# A minibinder against an actinomycete cysteine dioxygenase

The binder covers a patch of cysteine dioxygenase from Actinomycetes where the target's N-terminal helix lies beside several strands and their connecting loops. The surface mixes aliphatic and aromatic side chains with polar and charged ones.

Target sequence: MVDAVVAGLRGKLPPADDVLRQVPARARRGSDRSQVLHVEPDGSFSVVALISRPGQATSVHDHTTWCAVAVIAGIEYEERFSLDESGRALLLTGTGTDHAGTVSGFAPPHDIHRVTNSGATVGVSLHVYGTDIGRIGNSVRRTYDLPIVEPDEVG

The binder is a helical protein of 69 residues.

Starting binder sequence: DKEDEAMVKFVDAYMEKADKRYKRLKKENGGASDEELREIMLKQAREDMKGVDPMTARVVMLILVFFLS

The predicted pose of the binder on its target:
Amino acid sequence: MVDAVVAGLRGKLPPADDVLRQVPARARRGSDRSQVLHVEPDGSFSVVALISRPGQATSVHDHTTWCAVAVIAGIEYEERFSLDESGRALLLTGTGTDHAGTVSGFAPPHDIHRVTNSGATVGVSLHVYGTDIGRIGNSVRRTYDLPIVEPDEVG
Amino acid sequence: DKEDEAMVKFVDAYMEKADKRYKRLKKENGGASDEELREIMLKQAREDMKGVDPMTARVVMLILVFFLS
């Protein structure tokens, strides 16, 4: 599912101005940095706009469902993690810098990440979740408050 | 894989038809708002997806939602 969604979205993203017009200015400045843009009537997917300030990061978290992320404006730095064998530390398994136009996807169970707006301007991304986000509130399964270590030869 | 390739080809073909339909509807309904055209397109797409593999249908609907944003 998510790979086909990602492949289909490449080259088909809406212009940033069109997305920003759907996001109230207060949401861009306030504590509510998400705006639900669409919920499919059968609950099979939802589309949410996420807004970030320069330097703003998410928690380290994973998800209840698959997700596709399209960067509409700005630059996002993604850190991907796994748990060590004890489950008491996070291992950094990869990183990426996603510019406007980039589409990526992830799904449980290997979807622990943190995303930071690494640009100099307000960031906008569209998130597709494989569920009715209005019913469940958010896509986060677990937030991780664990020490982060880099494995030998990050790979 | 081969199933993903078939799905992507179906999606691309549908989106070409949807683009032509959207442009036609926009010309024929110059007074309709973007929201009205969006709802017409989504309703038609749900009808078009009847009998289509459910996975493929969901991908079409999702990509169409992005197209109409």
């Amino acid at each position: 599912m998510v790979d086909a969604v990602v492949a289909g979205l490449r080259g088909k993203l809406p212009p940033a101005d069109d997305v920003l017009r759907q996001v109230p200015a207060r949401a861009r400045r306030g504590s509510d940095r998400s705006q639900v843009l669409h919920v499919e009537p059968d609950g099979s997917f939802s589309v949410v706009a996420l807004i970030s300030r320069p330097g703003q990061a998410t928690s380290v978290h994973d998800h209840t469902t698959w997700c596709a992320v399209a960067v509409i404006a700005g630059i996002e730095y993604e850190e991907r993690f796994s748990l060590d064998e004890s489950g008491r530390a996070l291992l950094l398994t990869g990183t990426g810098t996603d510019h406007a136009g980039t589409v990526s996807g992830f799904a449980p169970p290997h979807d622990i990440h943190r995303v930071t707006n690494s640009g100099a301007t307000v960031g906008v991304s569209l998130h597709v979740y494989g569920t009715d986000i209005g019913r469940i509130g958010n896509s986060v399964r677990r937030t991780y408050d664990l020490p982060i270590v880099e494995p030998d030869e990050v790979g | 894989d081969k199933e993903d390739e078939a799905m992507v080809k179906f999606v691309d073909a549908y989106m070409e038809k949807a683009d032509k339909r959207y442009k036609r509807l926009k010309k024929e309904n110059g007074g309709a708002s973007d929201e009205e055209l969006r709802e017409i397109m989504l309703k038609q797409a749900r009808e078009d997806m009847k009998g289509v593999d459910p996975m493929t249908a969901r991908v079409v609907m999702l990509i169409l939602v992005f197209f109409l944003s």

Every structure and every effect on binding described here comes from computation, not from experiment. Each candidate makes one substitution in the template, meaning the best binder so far, and is compared with it.

## Helix 3 and its neighbour, helix 2

Changing arginine 58 to glutamate likely makes the binder neither tighter nor looser than the template. On helix 3, the arginine rests against the target's Met1 and Ser44, while the glutamate lies against Met1 and Phe45. Reversing the charge has little effect, which suggests that no charge pairing is at stake. The template keeps Arg58.

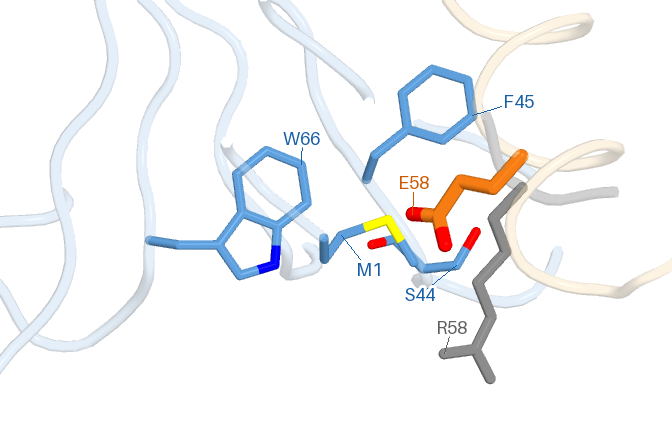
Arginine 58 (gray) to glutamate (orange), with the target's Met1, Ser44, Phe45 and Trp66 in blue. In every panel, a dashed line is a polar contact in that particular model; the text goes by what most predictions agree on, which may be fewer bonds.

With leucine 62 to isoleucine, predicted affinity improves over the template. The leucine, on helix 3, sits among the target's Val5, Leu9, Phe45 and Val128, and the isoleucine keeps all but Leu9 in this model. Its beta-branched shape may suit this hydrophobic pocket better, though the contacts alone do not explain the gain. This candidate becomes the template.

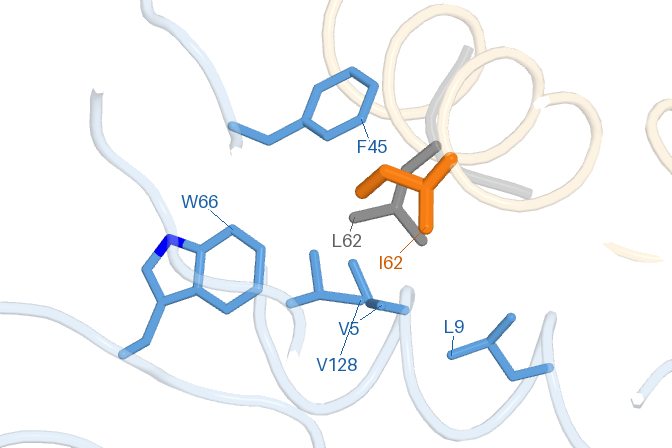
Leucine 62 to isoleucine, among the target's Val5, Leu9, Phe45 and Val128.

Were the binder to change arginine 38 to serine, we would expect essentially no change in binding. Helix 2 loses a hydrogen bond to the target's His38, and the serine finds no lasting partner. Elsewhere, the binder's Phe67 settles against the target's Lys12, Leu13 and Pro14. Either the bond is worth little or the new packing offsets it. Arg38 stays.

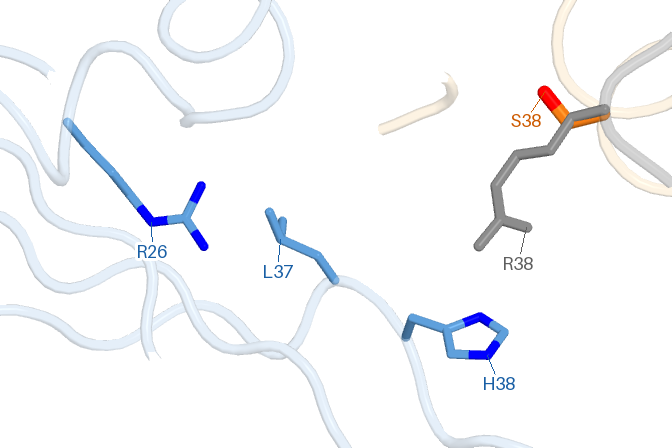
Arginine 38 to serine, near the target's Arg26, Leu37 and His38.

Modelled with the target, the isoleucine 62 to arginine candidate appears to be a far weaker binder. Isoleucine nestles against the target's Val5, Phe45 and Val128, whereas with arginine the binder cannot be placed reliably at all. The likely cause is the cost of burying a long, charged side chain among nonpolar ones. Ile62 is retained.

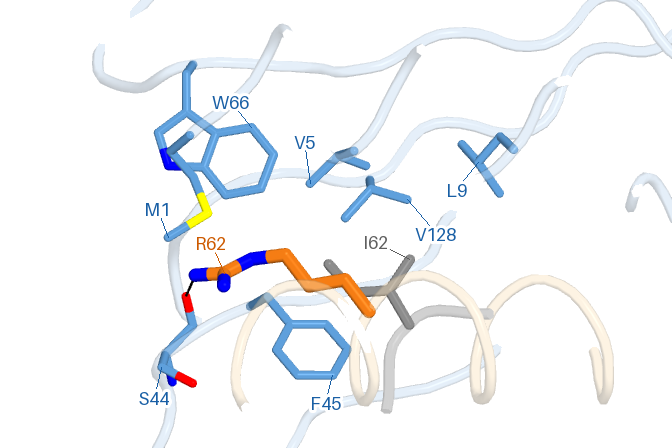
Isoleucine 62 to arginine, with the target's Val5, Leu9, Phe45 and Val128.

## Charged pairs and the pocket between them

The model estimates that changing aspartate 12 to tryptophan diminishes binding. The binder's Asp12, on helix 1, forms a salt bridge with the target's Lys12. Tryptophan can lean on that lysine but cannot balance its charge, and the packing is apparently a poor exchange for the ion pair. The template keeps its aspartate.

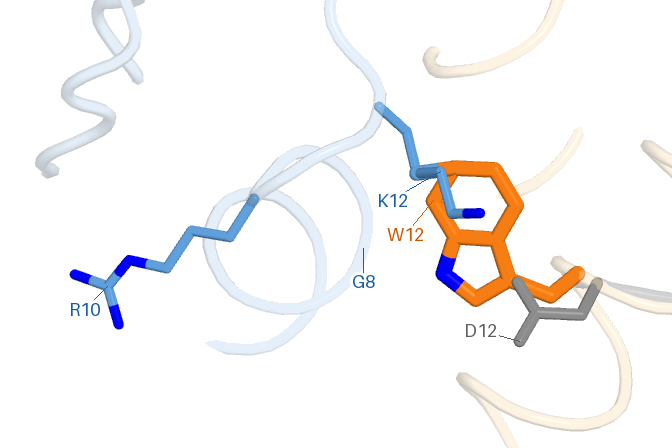
Aspartate 12 to tryptophan, beside the target's Gly8, Arg10 and Lys12.

Carrying isoleucine 62 to glutamate, the binder forms a predicted interaction far weaker than the template's. The packing against the target's Val5, Phe45 and Val128 gives way to a complex with no dependable arrangement. A carboxylate would have to shed its water to enter this pocket, so the trouble seems to be buried charge of either sign. The substitution is dropped.

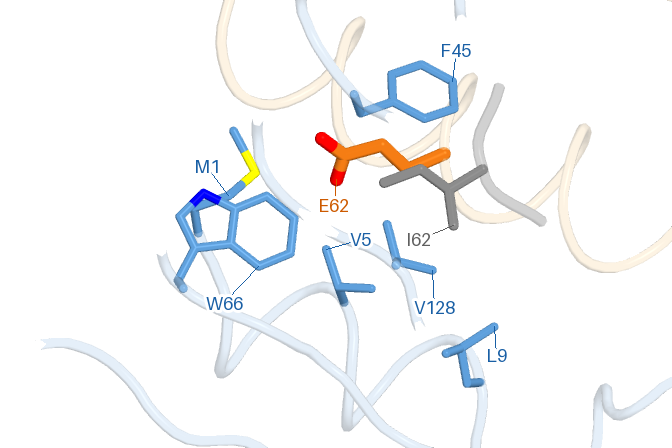
Isoleucine 62 to glutamate, with the target's Val5, Leu9, Phe45 and Val128.

Changing arginine 46 to lysine likely makes the binder looser than the template. From helix 2, the arginine forms a salt bridge with the target's Glu40 and lies against Pro41, but the lysine holds on to neither. Since the charge is unchanged, arginine's longer reach and broad guanidinium group are probably what count. Arg46 stays.

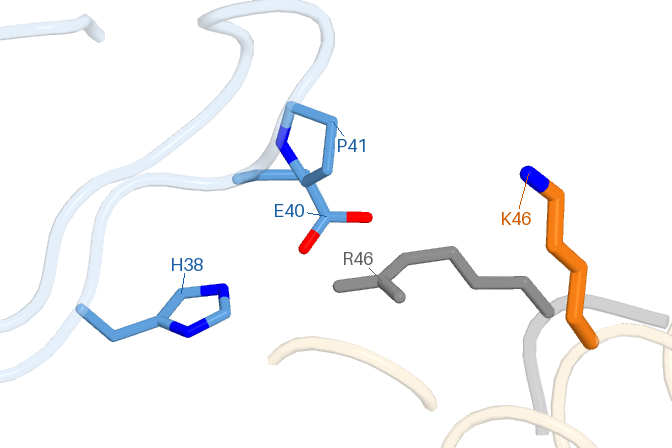
Arginine 46 to lysine, near the target's His38, Glu40 and Pro41.

## The C-terminus and the face of helix 3

For serine 69 to leucine, predicted affinity is greatly improved over the template. The serine, at the binder's C-terminus just beyond helix 3, makes a backbone hydrogen bond to the target's Gln22. Leucine instead reaches Leu37 and Leu126 on the target's strands. Covering these nonpolar side chains plausibly extends the hydrophobic interface, since the binder's Phe66 also touches Leu126. Leu69 joins Ile62 in the template.

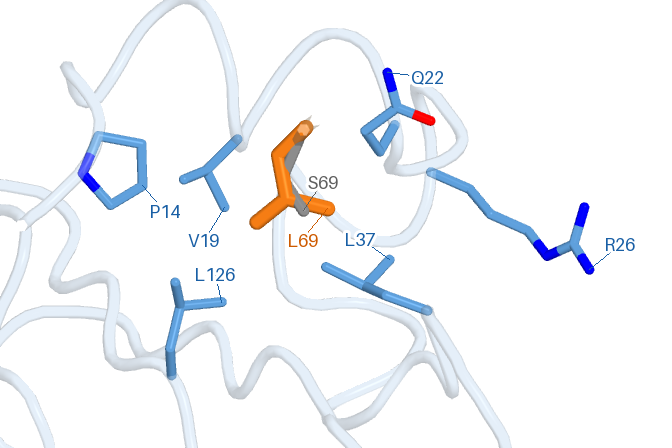
Serine 69 to leucine, with the target's Gln22, Leu37 and Leu126.

Were the binder to change isoleucine 62 to tyrosine, the expected result would be a large loss of binding. In the present template, isoleucine touches the target's Val5, Leu9, Phe45 and Val128. Tyrosine trades Leu9 for Trp66, while the binder's Arg58 and Val59 lose their respective contacts with the target's Ser44 and Ala4. The ring is probably too bulky for helix 3 to seat as before. Ile62 remains.

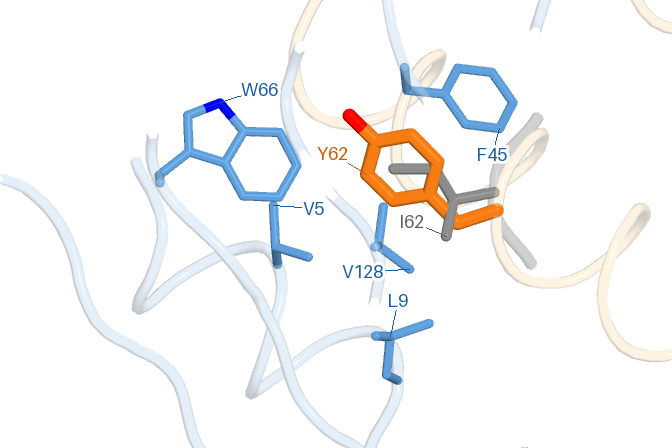
Isoleucine 62 to tyrosine, among the target's Val5, Leu9, Phe45, Trp66 and Val128.

In the modelled complex, the arginine 58 to lysine candidate seems no different as a binder. Both side chains lie along the target's Met1, Ser44 and Phe45. Unlike at binder position 46, lysine reproduces arginine's contacts, perhaps because they depend mostly on the aliphatic stem. The template is unchanged.

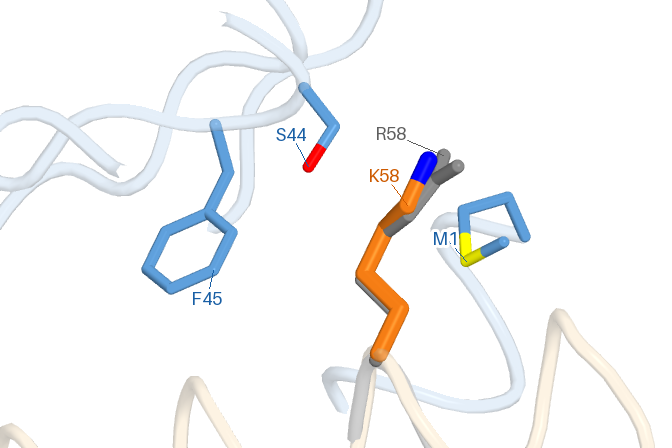
Arginine 58 to lysine, beside the target's Met1, Ser44 and Phe45.

The calculation estimates that changing isoleucine 63 to valine boosts binding. This helix 3 position faces the end of the target's first helix, where isoleucine touches Gly8, Leu9 and Lys12. Valine, one carbon smaller, keeps Gly8 and Lys12. It may fit more easily where the helices approach each other, but no new contact accounts for the gain. Val63 is carried forward.

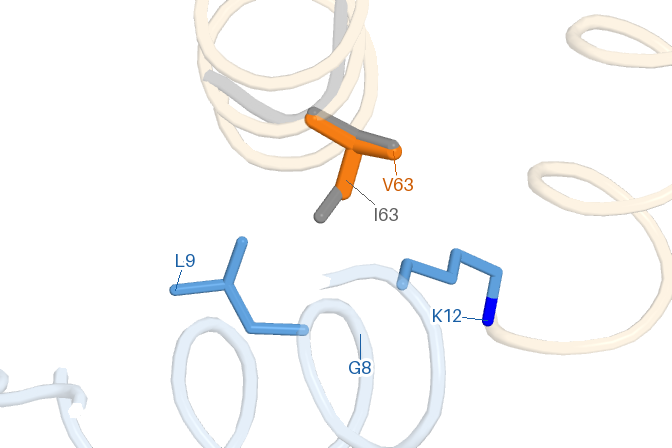
Isoleucine 63 to valine, facing the target's Gly8, Leu9 and Lys12.

Carrying arginine 58 to methionine, the binder forms an interaction predicted to match the new template's. Arginine here touches the target's Met1, Ser44 and Phe45 and hydrogen bonds to Ser44. Methionine gives up Ser44 and picks up Trp66, apparently an even trade of polar for nonpolar contact. Arg58 is kept.

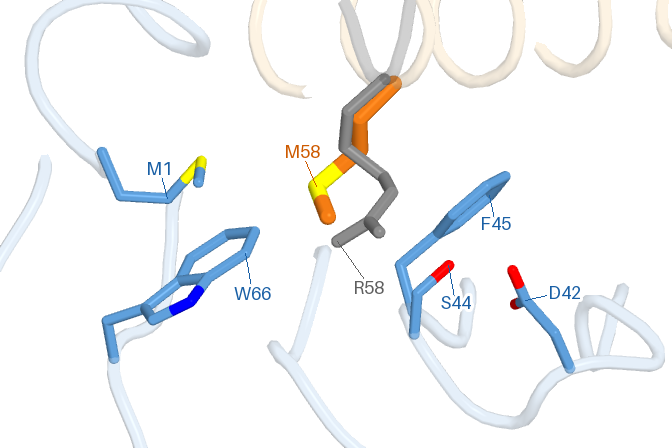
Arginine 58 to methionine, with the target's Met1, Ser44, Phe45 and Trp66.

## Around the target's Lys12 and Phe45

Changing valine 11 to asparagine likely makes the binder far looser than the template. The valine, on helix 1, only grazes the target's Lys12, yet with asparagine no trustworthy placement of the binder emerges. So light a contact cannot explain the loss. Valine may instead support the binder's own fold, which a polar residue with low helix propensity could unsettle. Val11 stays.

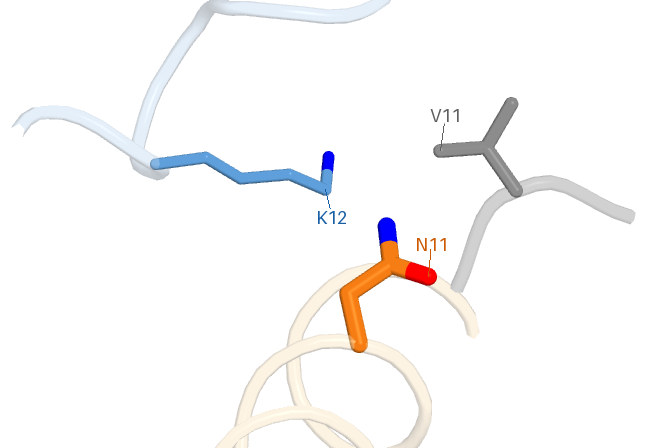
Valine 11 to asparagine, laid onto the template's pose, beside the target's Lys12.

With methionine 61 to asparagine, predicted affinity stays about level with the template. Either side chain reaches from helix 3 to the target's Phe45. The binder's Ile62 and Val65 also cover that ring, which may be why a shorter, polar residue is tolerated here. The template retains Met61.

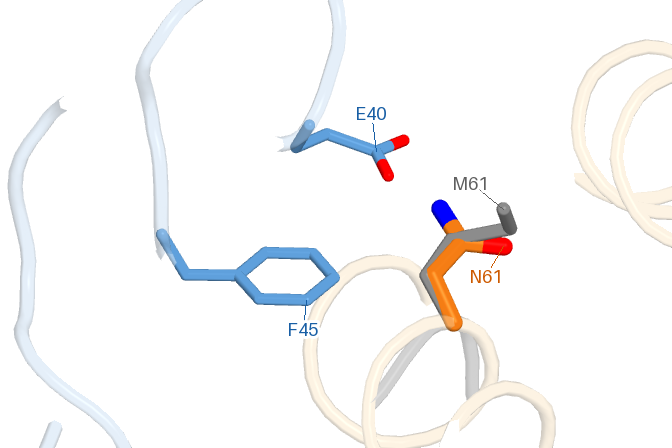
Methionine 61 to asparagine, near the target's Glu40 and Phe45.

Were the binder to change valine 63 to arginine, computed binding would be much the same. Valine touches the target's Gly8 and Lys12. Arginine hydrogen bonds to the Gly8 backbone and runs along Leu9 and Lys12, but it also brings its positive charge close to that lysine. The added contacts and the repulsion may cancel, and Val63 remains.

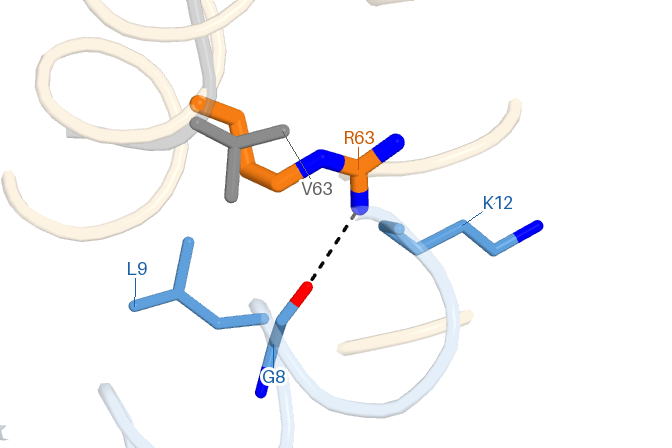
Valine 63 to arginine, with the target's Gly8, Leu9 and Lys12.

Modelled in the complex, the valine 63 to alanine candidate seems to bind about as well as the template. In place of valine's packing on the target's Gly8 and Lys12, alanine merely brushes Leu9 and Lys12. Other residues appear to compensate: the binder's Met7 and Val59 now meet the target's Gly8, and its Val11 closes on Lys12. The template is unchanged.

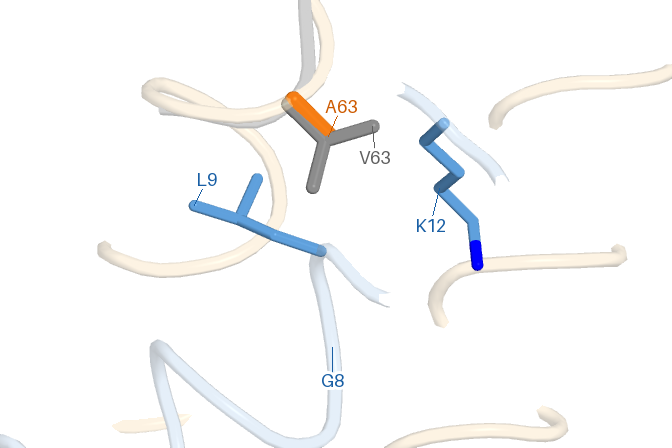
Valine 63 to alanine, facing the target's Gly8, Leu9 and Lys12.

## Along the target's N-terminal helix

By the model's estimate, changing methionine 55 to leucine does not appreciably alter binding. Both residues, early in helix 3, rest on the target's Met1 and Ala4, so either nonpolar side chain seems to serve. A hydrogen bond from the binder's Arg38 to the target's His38 also reappears, without evident benefit. Met55 is kept.

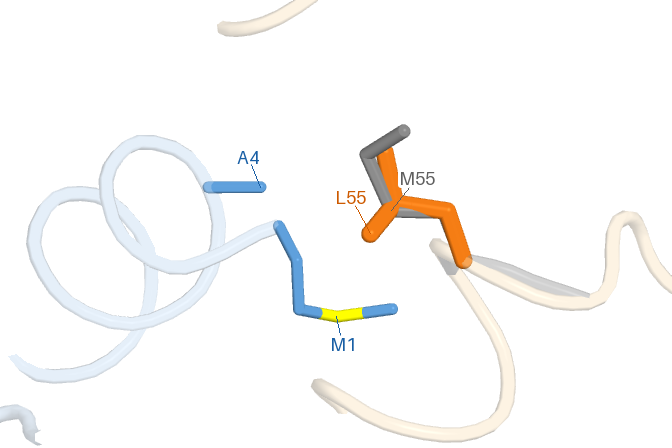
Methionine 55 to leucine, beside the target's Met1 and Ala4.

Carrying valine 8 to isoleucine, the binder forms an interaction of about the same predicted strength as the template's. The valine, on helix 1, sits against the target's Ala7, which the isoleucine only skims despite its extra carbon. The closeness of this contact seems to matter little. Val8 stays.

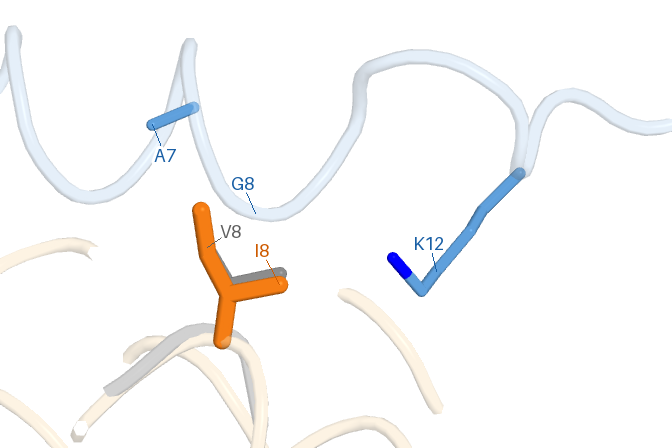
Valine 8 to isoleucine, near the target's Ala7, Gly8 and Lys12.

Changing aspartate 4 to leucine likely leaves the binder neither tighter nor looser. The aspartate, near the start of helix 1, scarcely reaches the target's Ala4 and Ala7, while leucine makes proper contact with both. Small alanines at the edge of the site may offer too little surface to make a difference. The template keeps Asp4.

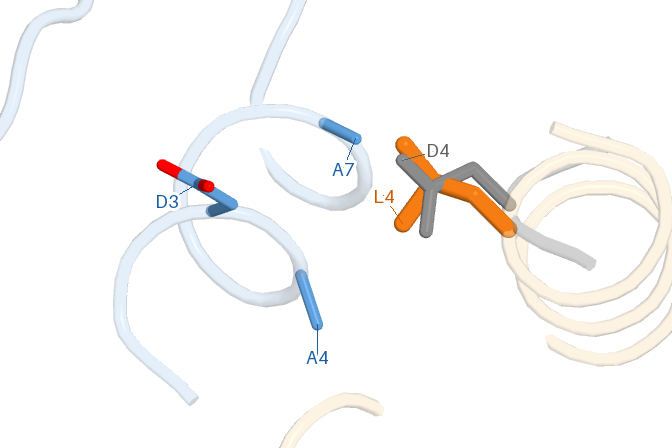
Aspartate 4 to leucine, with the target's Asp3, Ala4 and Ala7.

## The interface as a whole

The best design combines leucine 62 to isoleucine, serine 69 to leucine and isoleucine 63 to valine. It is predicted to bind far better than the starting design, and its interface is modelled with confidence.

Final binder sequence: DKEDEAMVKFVDAYMEKADKRYKRLKKENGGASDEELREIMLKQAREDMKGVDPMTARVVMIVLVFFLL

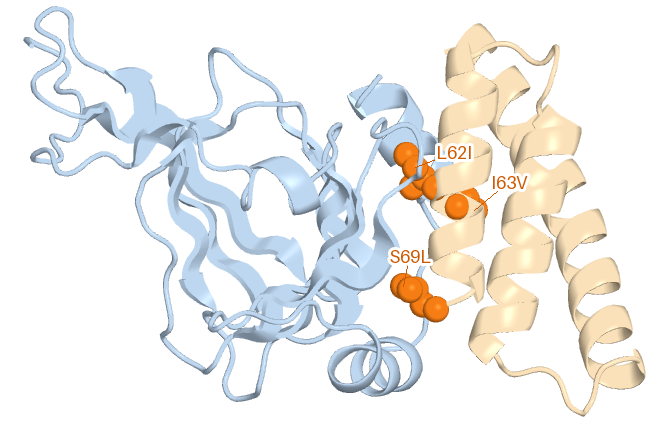
The whole final complex, with the target in pale blue, the binder in pale orange and its Ile62, Val63 and Leu69 side chains as orange spheres.

The predictions favor a hydrophobic face on helix 3, laid between the target's first helix and its strands. Binder position 62 wants a medium-sized aliphatic side chain against the target's Val5, Leu9, Phe45 and Val128, with isoleucine ahead of leucine. Position 69 does much better with leucine than serine, covering the target's Leu37 and Leu126. At position 63, valine is preferred to isoleucine, but alanine and arginine do about as well as valine, so small size alone is not the rule. The binder's Val59, Val65 and Phe66 complete this face, although no candidate tests them.

On either side, the predictions favor keeping the salt bridges from the binder's Asp12 to the target's Lys12 and from the binder's Arg46 to the target's Glu40. They also favor valine at binder position 11, despite its light contact. Binder positions 4, 8, 38, 55, 58 and 61 accept the substitutions tried without clear gain or loss. The changes to avoid are a charge or a bulky ring at 62, asparagine at 11, and the loss of either salt bridge, even through a substitution as mild as arginine to lysine.